The surface this antibody covers is mostly helical, with a patch of hydrophobic side chains bordered by charged ones and a few short loops. It belongs to a response regulator transcription factor from Actinomycetes, and the sequence used may be just one domain of that protein.

The target: MTADVQVWIVDDRPAFRRVAAAMISVSAGFTVAGEAASGEDAVELIRTRFGDETGLILMDINMPGIGGIEATRRIRDRHPELAVVLMSTYDTSDLPEEVSQCGAAGYVHKEALTPQLLTRLWRDLSPPTAPFRFRTPPL

The starting antibody Fv: VH: EVQLQESGAELVRPGTSVKMSCKAAGYSFLIKIFGWVKQRPGHGLEWIGDIIPQFGETNYNEKFKGKATLTADTSSSTAYMQLSSLTSEDSALYYCARLFFLFMINLMYWGQGTLVTVSA VL: DIVMTQSPASLSASVGETVTITCRASENVQNSATWYQQKQGKSPQLLVYNTTELMEGVPSRFSGSGSGTQFSLKINSLQPEDFGSYYCQHNSSSSLTFGTGTKLEIK

Predicted complex (target, then binder):
């Protein structure tokens, strides 16, 4: 049996982290590896806790402090093998250019984050070093 | 917009149970989070809990554990709340509402409420 | 659980006045304060989320402010349609506790 994909959830809202963790828990092949409430905490968590496992970070864009885009840059700079997918409530047609330019592998709209989307997202992610390549369809 | 259809008013006896429903109209690929709120005169709004039918996840206000049971039927986009061991304290207007991440997990759409009257 | 305490419990004011309703959280809730308006006989309606963000269609005479444990809803130049009850709420934990409520009545 293949090892589960380890998922880190980064979002400043505990209620969202609860929902995301519940979604991952019912998704075959995925396990919650950890949570962070800020970009700064996510950078530190990954620096100290990430090993050789297959990993995915779900990273909220809109957080106080450095935020998700800068956190993605820092994590990807040190861990080019680790896939980061940005999250927000932005319409995908209105995404800032920085979303596709910070090293993230993709973007998901938070309202659309389901086990089916997670499975498709992971399937569509090429090797983690590939450019931005997944986006939730417009709502 | 999605509309919420709550079941009708209930007149019930103490010590019994009542089950009410809340149906989201239309189909959506979005996560559906149904929240439940109690309102009695003089007590304001009390959050009871929420359910995510697509994940089978429930979350309760501790005050309502053992009193309220939240269930759902994902295929019909319907959430249910059962209240058990009814007393006069359970006489209230019960709202169903939808929570959305776009609005930072707040109760954006509200039903019209289900009036429950517990009377001997 | 985080307790949200509103003040005042009731408030009488005239059309054209400016009023402020406050909400105190028992713990730091960051910028997660939410305000609802409930007119007599109607369901509550979301007015303000994330402390300062007005819902579409809410008049600019409404404003939310605060952070941490202290939050306010200010209504400039009250209109007849503004009278009713107001509730704050936080969403910084899994418990979505409402404030105790403020009834705004015509003087």
């Amino acid at each position: 049996m293949t090892a589960d994909v380890q998922v880190w959830i980064v979002d400043d809202r505990p209620a969202f982290r609860r929902v995301a963790a519940a979604m991952i828990s019912v998704s075959a092949g995925f396990t919650v590896a950890g949570e962070a409430a800020s970009g700064e905490d996510a950078v530190e968590l990954i620096r100290t806790r990430f090993g050789d496992e297959t990993g995915l970070i779900l990273m909220d864009i809109n957080m106080p402090g450095i935020g998700g885009i800068e956190a993605t840059r820092r994590i990807r700079d040190r861990h080019p093998e680790l896939a980061v997918v940005l999250m927000s409530t932005y319409d995908t047609s209105d995404l800032p250019e920085e979303v596709s330019q910070c090293g993230a592998a993709g973007y998901v709209h938070k309202e659309a984050l389901t086990p089916q989307l997670l499975t498709r997202l992971w399937r569509d992610l090429s090797p983690p070093t590939a450019p931005f390549r997944f986006r939730t369809p417009p709502l | 917009e999605v509309q919420l259809q709550e079941s009708g008013a209930e007149l019930v006896r103490p010590g019994t149970s009542v089950k009410m429903s809340c149906k989201a109209a239309g189909y959506s690929f979005l996560i559906k989070i149904f929240g439940w709120v109690k309102q009695r005169p003089g007590h304001g709004l009390e959050w009871i809990g929420d359910i995510i039918p697509q994940f089978g996840e429930t979350n309760y206000n501790e005050k309502f554990k053992g009193k309220a049971t939240l269930t759902a039927d994902t295929s019909s986009s319907t959430a249910y709340m059962q209240l058990s061991s009814l007393t006069s304290e359970d006489s209230a207007l019960y709202y169903c509402a939808r929570l959305f991440f776009l609005f930072m997990i707040n109760l954006m759409y509200w039903g019209q409420g289900t009036l429950v009257t517990v009377s001997a | 659980d985080i307790v949200m305490t509103q003040s005042p419990a009731s408030l009488s004011a005239s059309v054209g006045e400016t009023v402020t309703i406050t909400c105190r959280a028992s713990e730091n809730v960051q910028n997660s304060a939410t305000w609802y308006q409930q007119k007599q006989g109607k369901s509550p309606q979301l007015l303000v989320y994330n402390t300062t963000e007005l819902m579409e269609g809410v008049p600019s005479r409404f404003s939310g402010s605060g952070s941490g444990t202290q939050f306010s809803l200010k209504i400039n130049s009250l209109q007849p349609e503004d009278f009713g009850s107001y509730y704050c709420q936080h969403n910084s934990s899994s418990s979505l506790t409402f404030g105790t409520g403020t009834k705004l009545e015509i003087k």

All structures and changes in binding described here are predictions, and none was measured. Numbering runs sequentially along each chain. Antibody residues are labelled VH or VL, and unlabelled residues belong to the target. Each round mutated the parent sequence, meaning the best design up to that point.

Round 1 made VH I31L + F100W, and the target was predicted to be bound worse than by the parent. VH Ile31 in CDR-H1 and VH Phe100 in CDR-H3 had both rested against Glu111, with VH Ile31 also forming a backbone-to-backbone hydrogen bond to it. The variant had no reliable pose, and the two mutations' effects could not be separated.

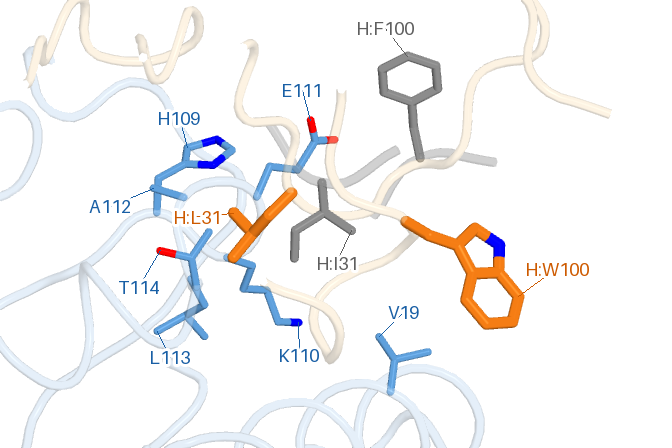
VH I31L + F100W near Lys110, Glu111 and Leu113, with old side chains in gray, new ones in orange and target residues in blue. Only one of the repeated predictions is pictured each time, with dashes for its possible hydrogen bonds; the text goes by what most predictions agree on, which may be fewer bonds.

In round 2, adding VH D50N + I52L was expected to weaken binding. In CDR-H2, VH Asp50 had formed a salt bridge with Arg18, while VH Ile52 lay against Val19. Asparagine lacks the charge for that bridge, a plausible cost, but leucine's different branching may also have mattered. The variant could not be placed with confidence.

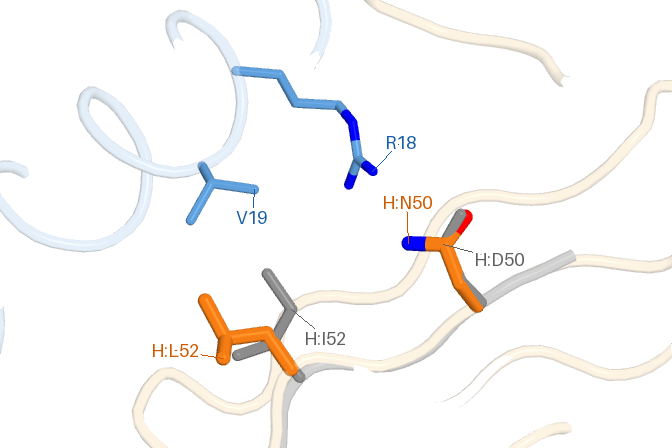
VH D50N + I52L laid onto the parent's pose, beside Arg18 and Val19.

Round 3's VH L30Y weakened predicted binding. VH Leu30, in CDR-H1, had touched Glu111 and Leu139. Tyrosine's larger, rigid ring may have fitted poorly there, though no dependable structure emerged to show it.

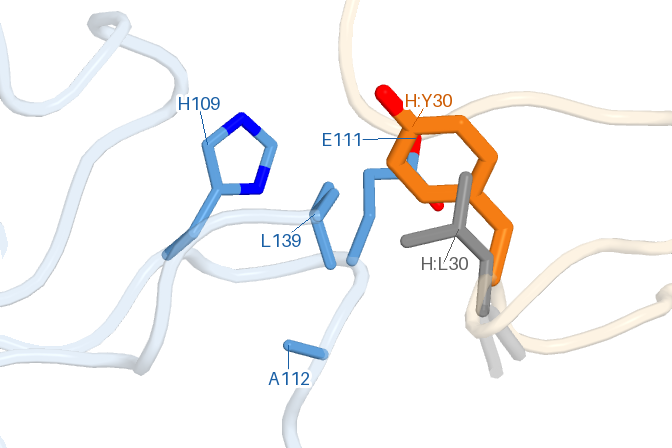
VH L30Y near Glu111, Ala112 and Leu139.

In round 4, VL S93T appeared to leave the modelled antibody better at binding. VL Ser93 in CDR-L3 had only grazed Pro14 and Ala15, and the threonine made no lasting contact. Elsewhere, VH Phe55 picked up Val26. The local contacts did not explain the gain, but the mutation joined the parent sequence.

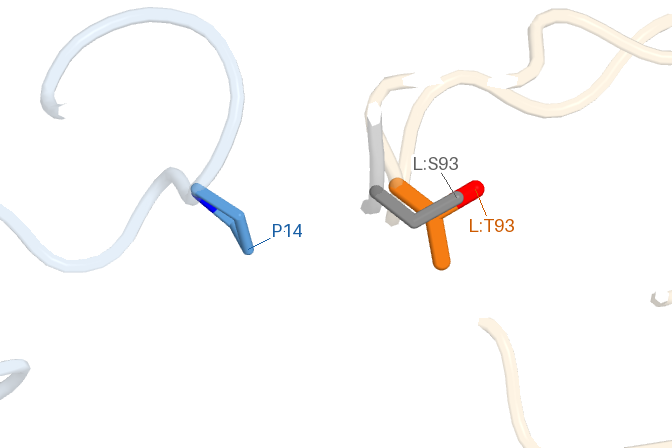
VL S93T beside Pro14.

Predicted binding by round 5's VH I31T variant trailed the parent's by a wide margin. VH Ile31 had nestled against Glu111 and Leu113 while making its backbone hydrogen bond. Threonine is branched like isoleucine but smaller and more polar, so it may have filled the site badly. The variant's pose was uncertain.

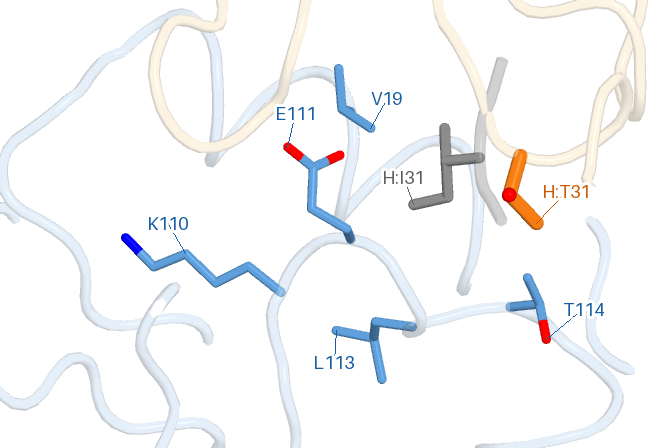
VH I31T laid onto the parent's pose, near Val19, Glu111 and Leu113.

Round 6's VH F55L was thought to leave the antibody much less able to bind. The ring of VH Phe55, in CDR-H2, had spread across Ala22, Met23, Val26 and Pro115. Leucine is also hydrophobic but offers less surface, which perhaps mattered on so broad a patch. No trustworthy pose was found.

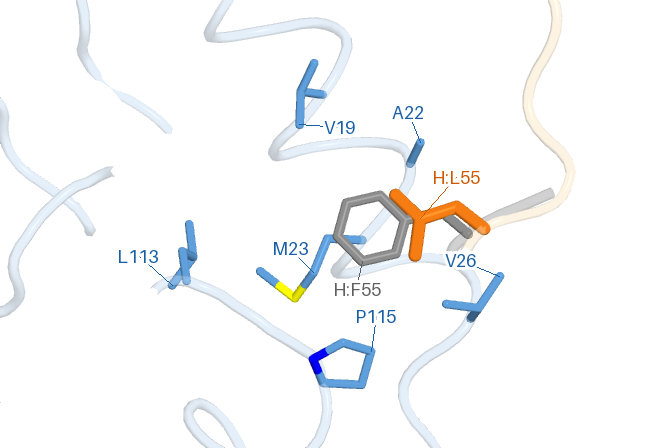
VH F55L among Ala22, Met23, Val26 and Pro115.

Following VH L102R in round 7, the target was predicted to be bound better than by the parent. Like the leucine before it, this CDR-H3 arginine leaned on Thr89 and hydrogen-bonded to Glu111 through its backbone. A positive charge near that glutamate might have helped, but no salt bridge appeared and the unchanged contacts left the gain unexplained. The mutation was kept.

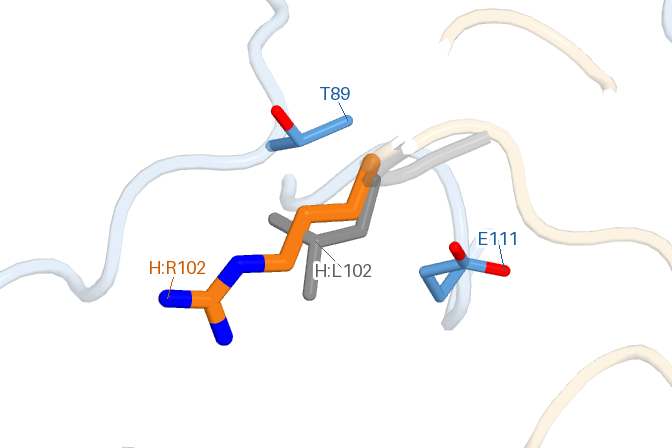
VH L102R with Thr89 and Glu111.

Adding VH L30W + E57W in round 8 was expected to make binding far weaker. In this parent, VH Leu30 touched Glu111 and Ala112, while VH Glu57 in CDR-H2 touched Ala22 and formed a salt bridge with Arg18. The tryptophans added considerable bulk and removed that negative charge. Either could have hurt, and there was no reliable pose to inspect.

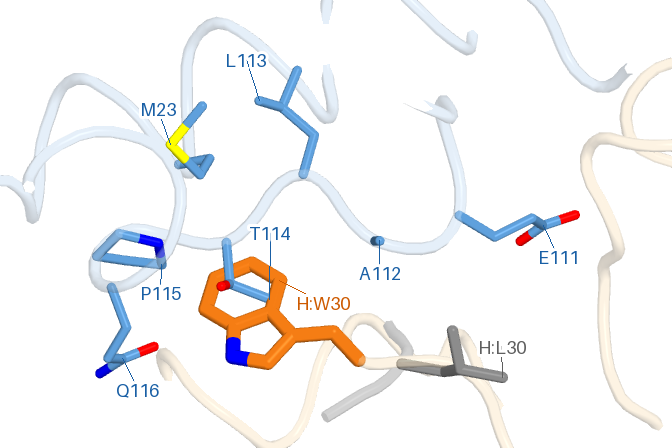
VH L30W laid onto the parent's pose, near Glu111, Ala112 and Pro115.

Round 9's VL S32M + S94L greatly improved predicted binding. VL Ser32 in CDR-L1 had only brushed Arg13, and VL Ser94 in CDR-L3 had scarcely reached Ala15 and Arg18. Now VL Met32 lay against Asp12 and Arg13, and VL Leu94 against Pro14, Ala15 and Arg18. Longer nonpolar side chains probably filled space the serines had left open, since even arginine has a hydrocarbon stem to pack against.

Other contacts shifted too. VL Asn31 gained a hydrogen bond to Arg13, VH Ile31 traded Leu113 for Val19, VH Ile52 replaced VH Asn59 against Arg18, and VH Arg102 left Thr89. Neither mutation was tested alone, so the credit belonged to the pair, and both entered the parent sequence.

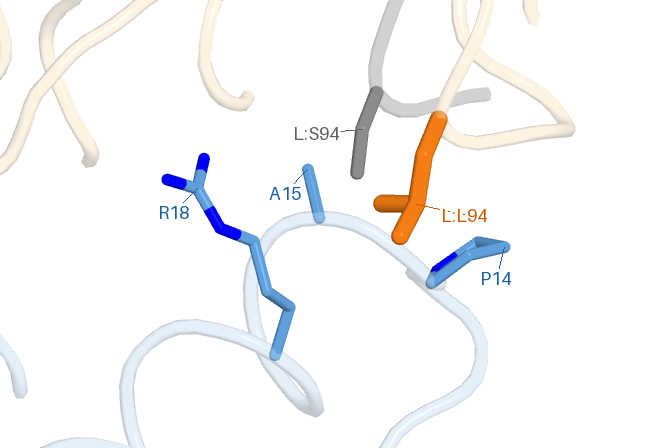
VL S94L with Pro14, Ala15 and Arg18.

In round 10, VL T93R appeared to leave the model about as good at binding as before. VL Thr93 had just skimmed Pro14, and the arginine found no steady partner. Nearby, VL Leu94 lost touch with Ala15. With little direct contact, this position could apparently tolerate a long, charged side chain. The parent kept its threonine.

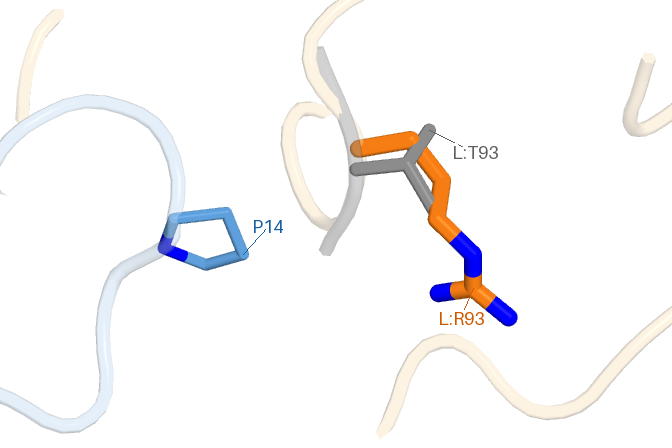
VL T93R beside Pro14.

Predicted binding by round 11's VH L30I + I52E variant fell far behind the parent's. VH Leu30 had sat against Glu111 and Ala112, and VH Ile52 against Arg18 and Val19. Glutamate might seem a good partner for Arg18, but it would also put a charge against nonpolar Val19. With two mutations and no dependable pose, that explanation remained a guess.

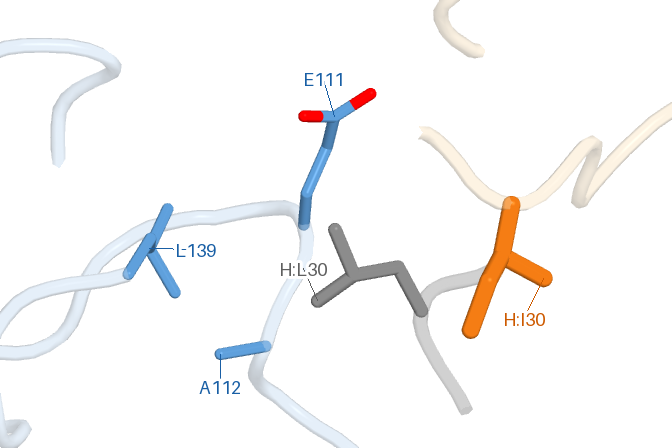
VH L30I laid onto the parent's pose, near Glu111, Ala112 and Leu139.

Round 12 returned to VH L30Y, which was thought to leave the current parent less able to bind. The tyrosine touched Thr114 instead of leucine's partners, Glu111 and Ala112. VH Phe29 moved onto Glu111 and Leu139, while VH Ile31 shifted to Leu113 and lost both its packing and its backbone hydrogen bond with Glu111. The ring seemed to have pushed CDR-H1 out of position.

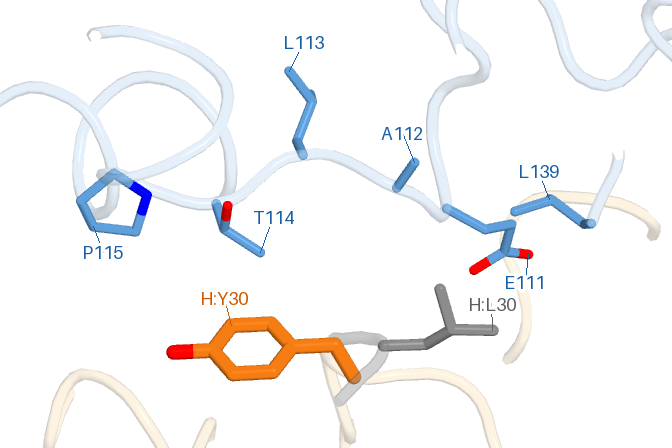
VH L30Y near Glu111, Ala112 and Thr114.

Following another try at VH F55L in round 13, the target was predicted to be bound worse than by the parent. Leucine reached the same residues as phenylalanine: Ala22, Met23 and Pro115. However, VH Leu30 came off Glu111, and VH Ile31 lost Val19 and its backbone bond to Glu111, although VH Arg102 regained one. The ring may both cover its patch more fully and help seat the neighbouring loop.

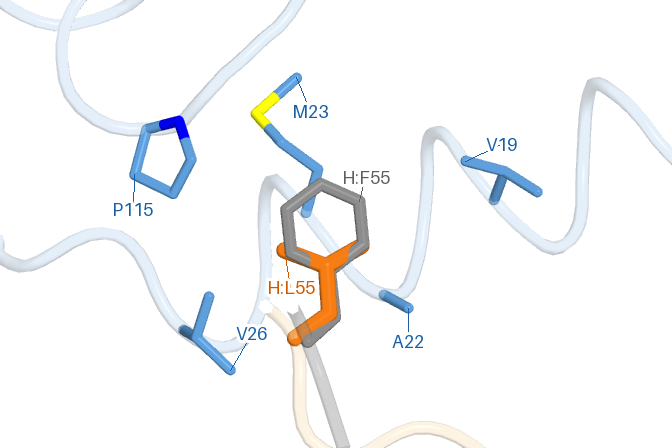
VH F55L with Ala22, Met23 and Pro115.

Adding VH I105S in round 14 was expected to weaken binding. VH Ile105 in CDR-H3 had pressed against Ala15 and Phe16, whereas serine only grazed them and Arg13. A small polar group probably left this hydrophobic spot underfilled. VH Leu30 also lost its contacts, and VH Ile31 its backbone bond to Glu111.

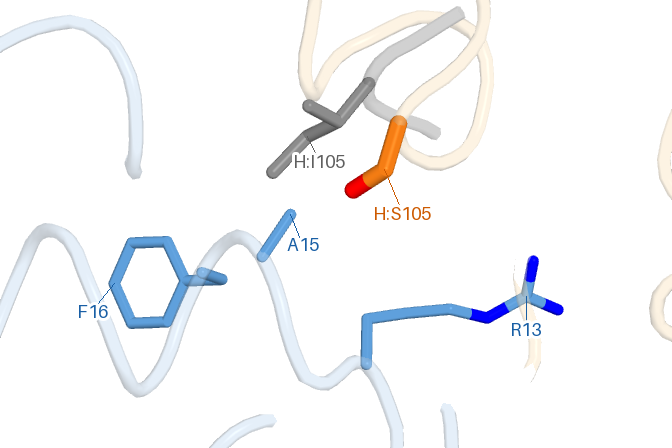
VH I105S near Arg13, Ala15 and Phe16.

Round 15 revisited VH I31T, which sharply weakened predicted binding. Where isoleucine had spanned Val19 and Glu111 and made the backbone bond, threonine held no stable contact. VH Ile33 took over at Val19, but VH Leu30 lost its partners and VH Phe55 lost Pro115. The backbone bond seemingly depended on a side chain that held the loop in place.

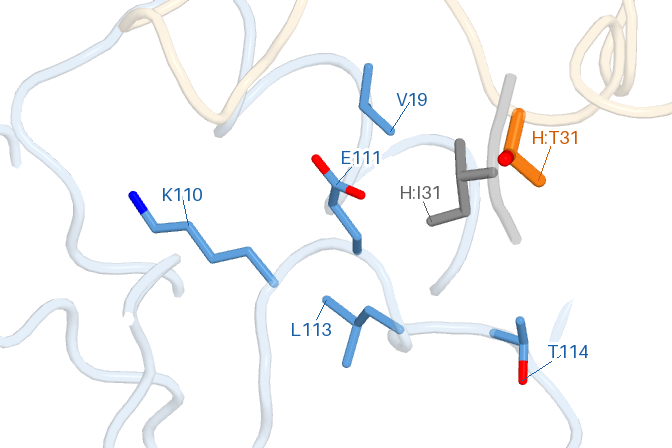
VH I31T near Val19 and Glu111.

In round 16, VH I31L on its own appeared to leave the modelled antibody far worse at binding. Leucine settled against Leu113 and Thr114, giving up isoleucine's contacts with Val19 and Glu111, including the backbone bond. VH Leu30 and VH Phe55 suffered the same losses as with threonine, and a new salt bridge from VH Lys32 to Glu111 did not compensate. Leucine matches isoleucine in size, so shape probably mattered here as well as hydrophobicity.

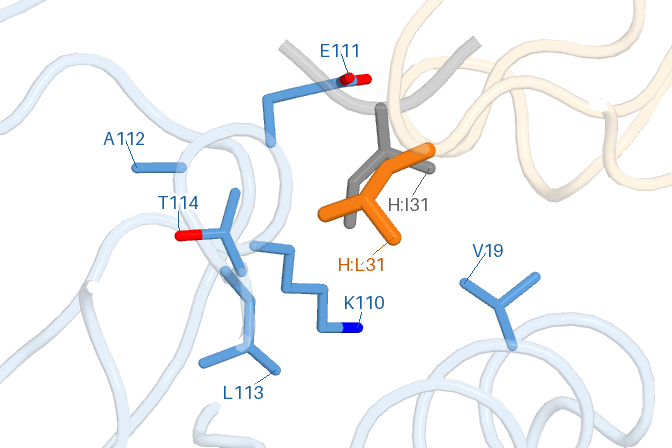
VH I31L near Val19, Glu111, Leu113 and Thr114.

The best design overall came from round 9 and carried VH L102R with VL S32M + S93T + S94L. It was predicted to bind far better than the starting antibody, with a confidently modelled interface.

Its sequence: VH: EVQLQESGAELVRPGTSVKMSCKAAGYSFLIKIFGWVKQRPGHGLEWIGDIIPQFGETNYNEKFKGKATLTADTSSSTAYMQLSSLTSEDSALYYCARLFFRFMINLMYWGQGTLVTVSA VL: DIVMTQSPASLSASVGETVTITCRASENVQNMATWYQQKQGKSPQLLVYNTTELMEGVPSRFSGSGSGTQFSLKINSLQPEDFGSYYCQHNSTLSLTFGTGTKLEIK

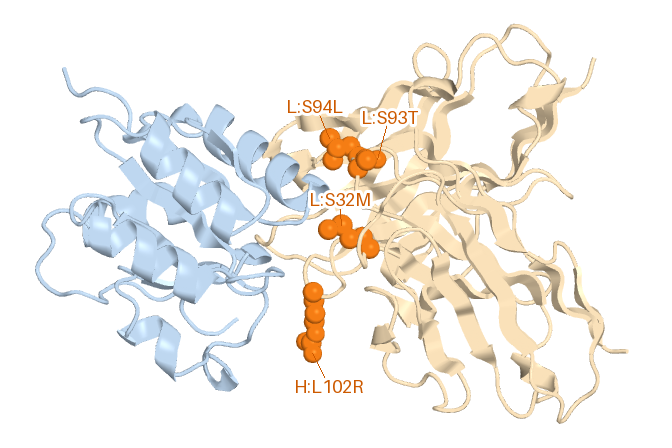
The final complex, with the target in pale blue, the antibody in pale orange and side chains that differ from the start as orange spheres.

On this target, the predictions favored well-fitted nonpolar side chains along the helical face. That meant an aromatic ring at VH 55 over Ala22, Met23 and Pro115, and isoleucine at VH 105 against Ala15 and Phe16. In CDR-H1, they favored leucine at VH 30 and especially isoleucine at VH 31, lying on Val19 with its backbone bonded to Glu111. VH Phe101, never mutated, stretched from Phe16 and Val19 to Lys110 and Glu111.

Around Arg13 and Arg18, the favored design combined packing with polar partners. VL Met32 and VL Leu94, supported as a pair, supplied packing alongside VH Ile52. VL Asn31 and VL Asn50 hydrogen-bonded to Arg13, and VH Asp50 formed a salt bridge with Arg18. Arginine at VH 102 and threonine at VL 93 helped in the model for unclear reasons, and arginine did about as well at VL 93.

The predictions argued against a bulky ring at VH 30, smaller side chains at VH 55 or VH 105, and either threonine or leucine at VH 31. Altering VH Asp50, VH Ile52, VH Glu57 or VH Phe100 also looked risky, though each was changed only alongside another mutation.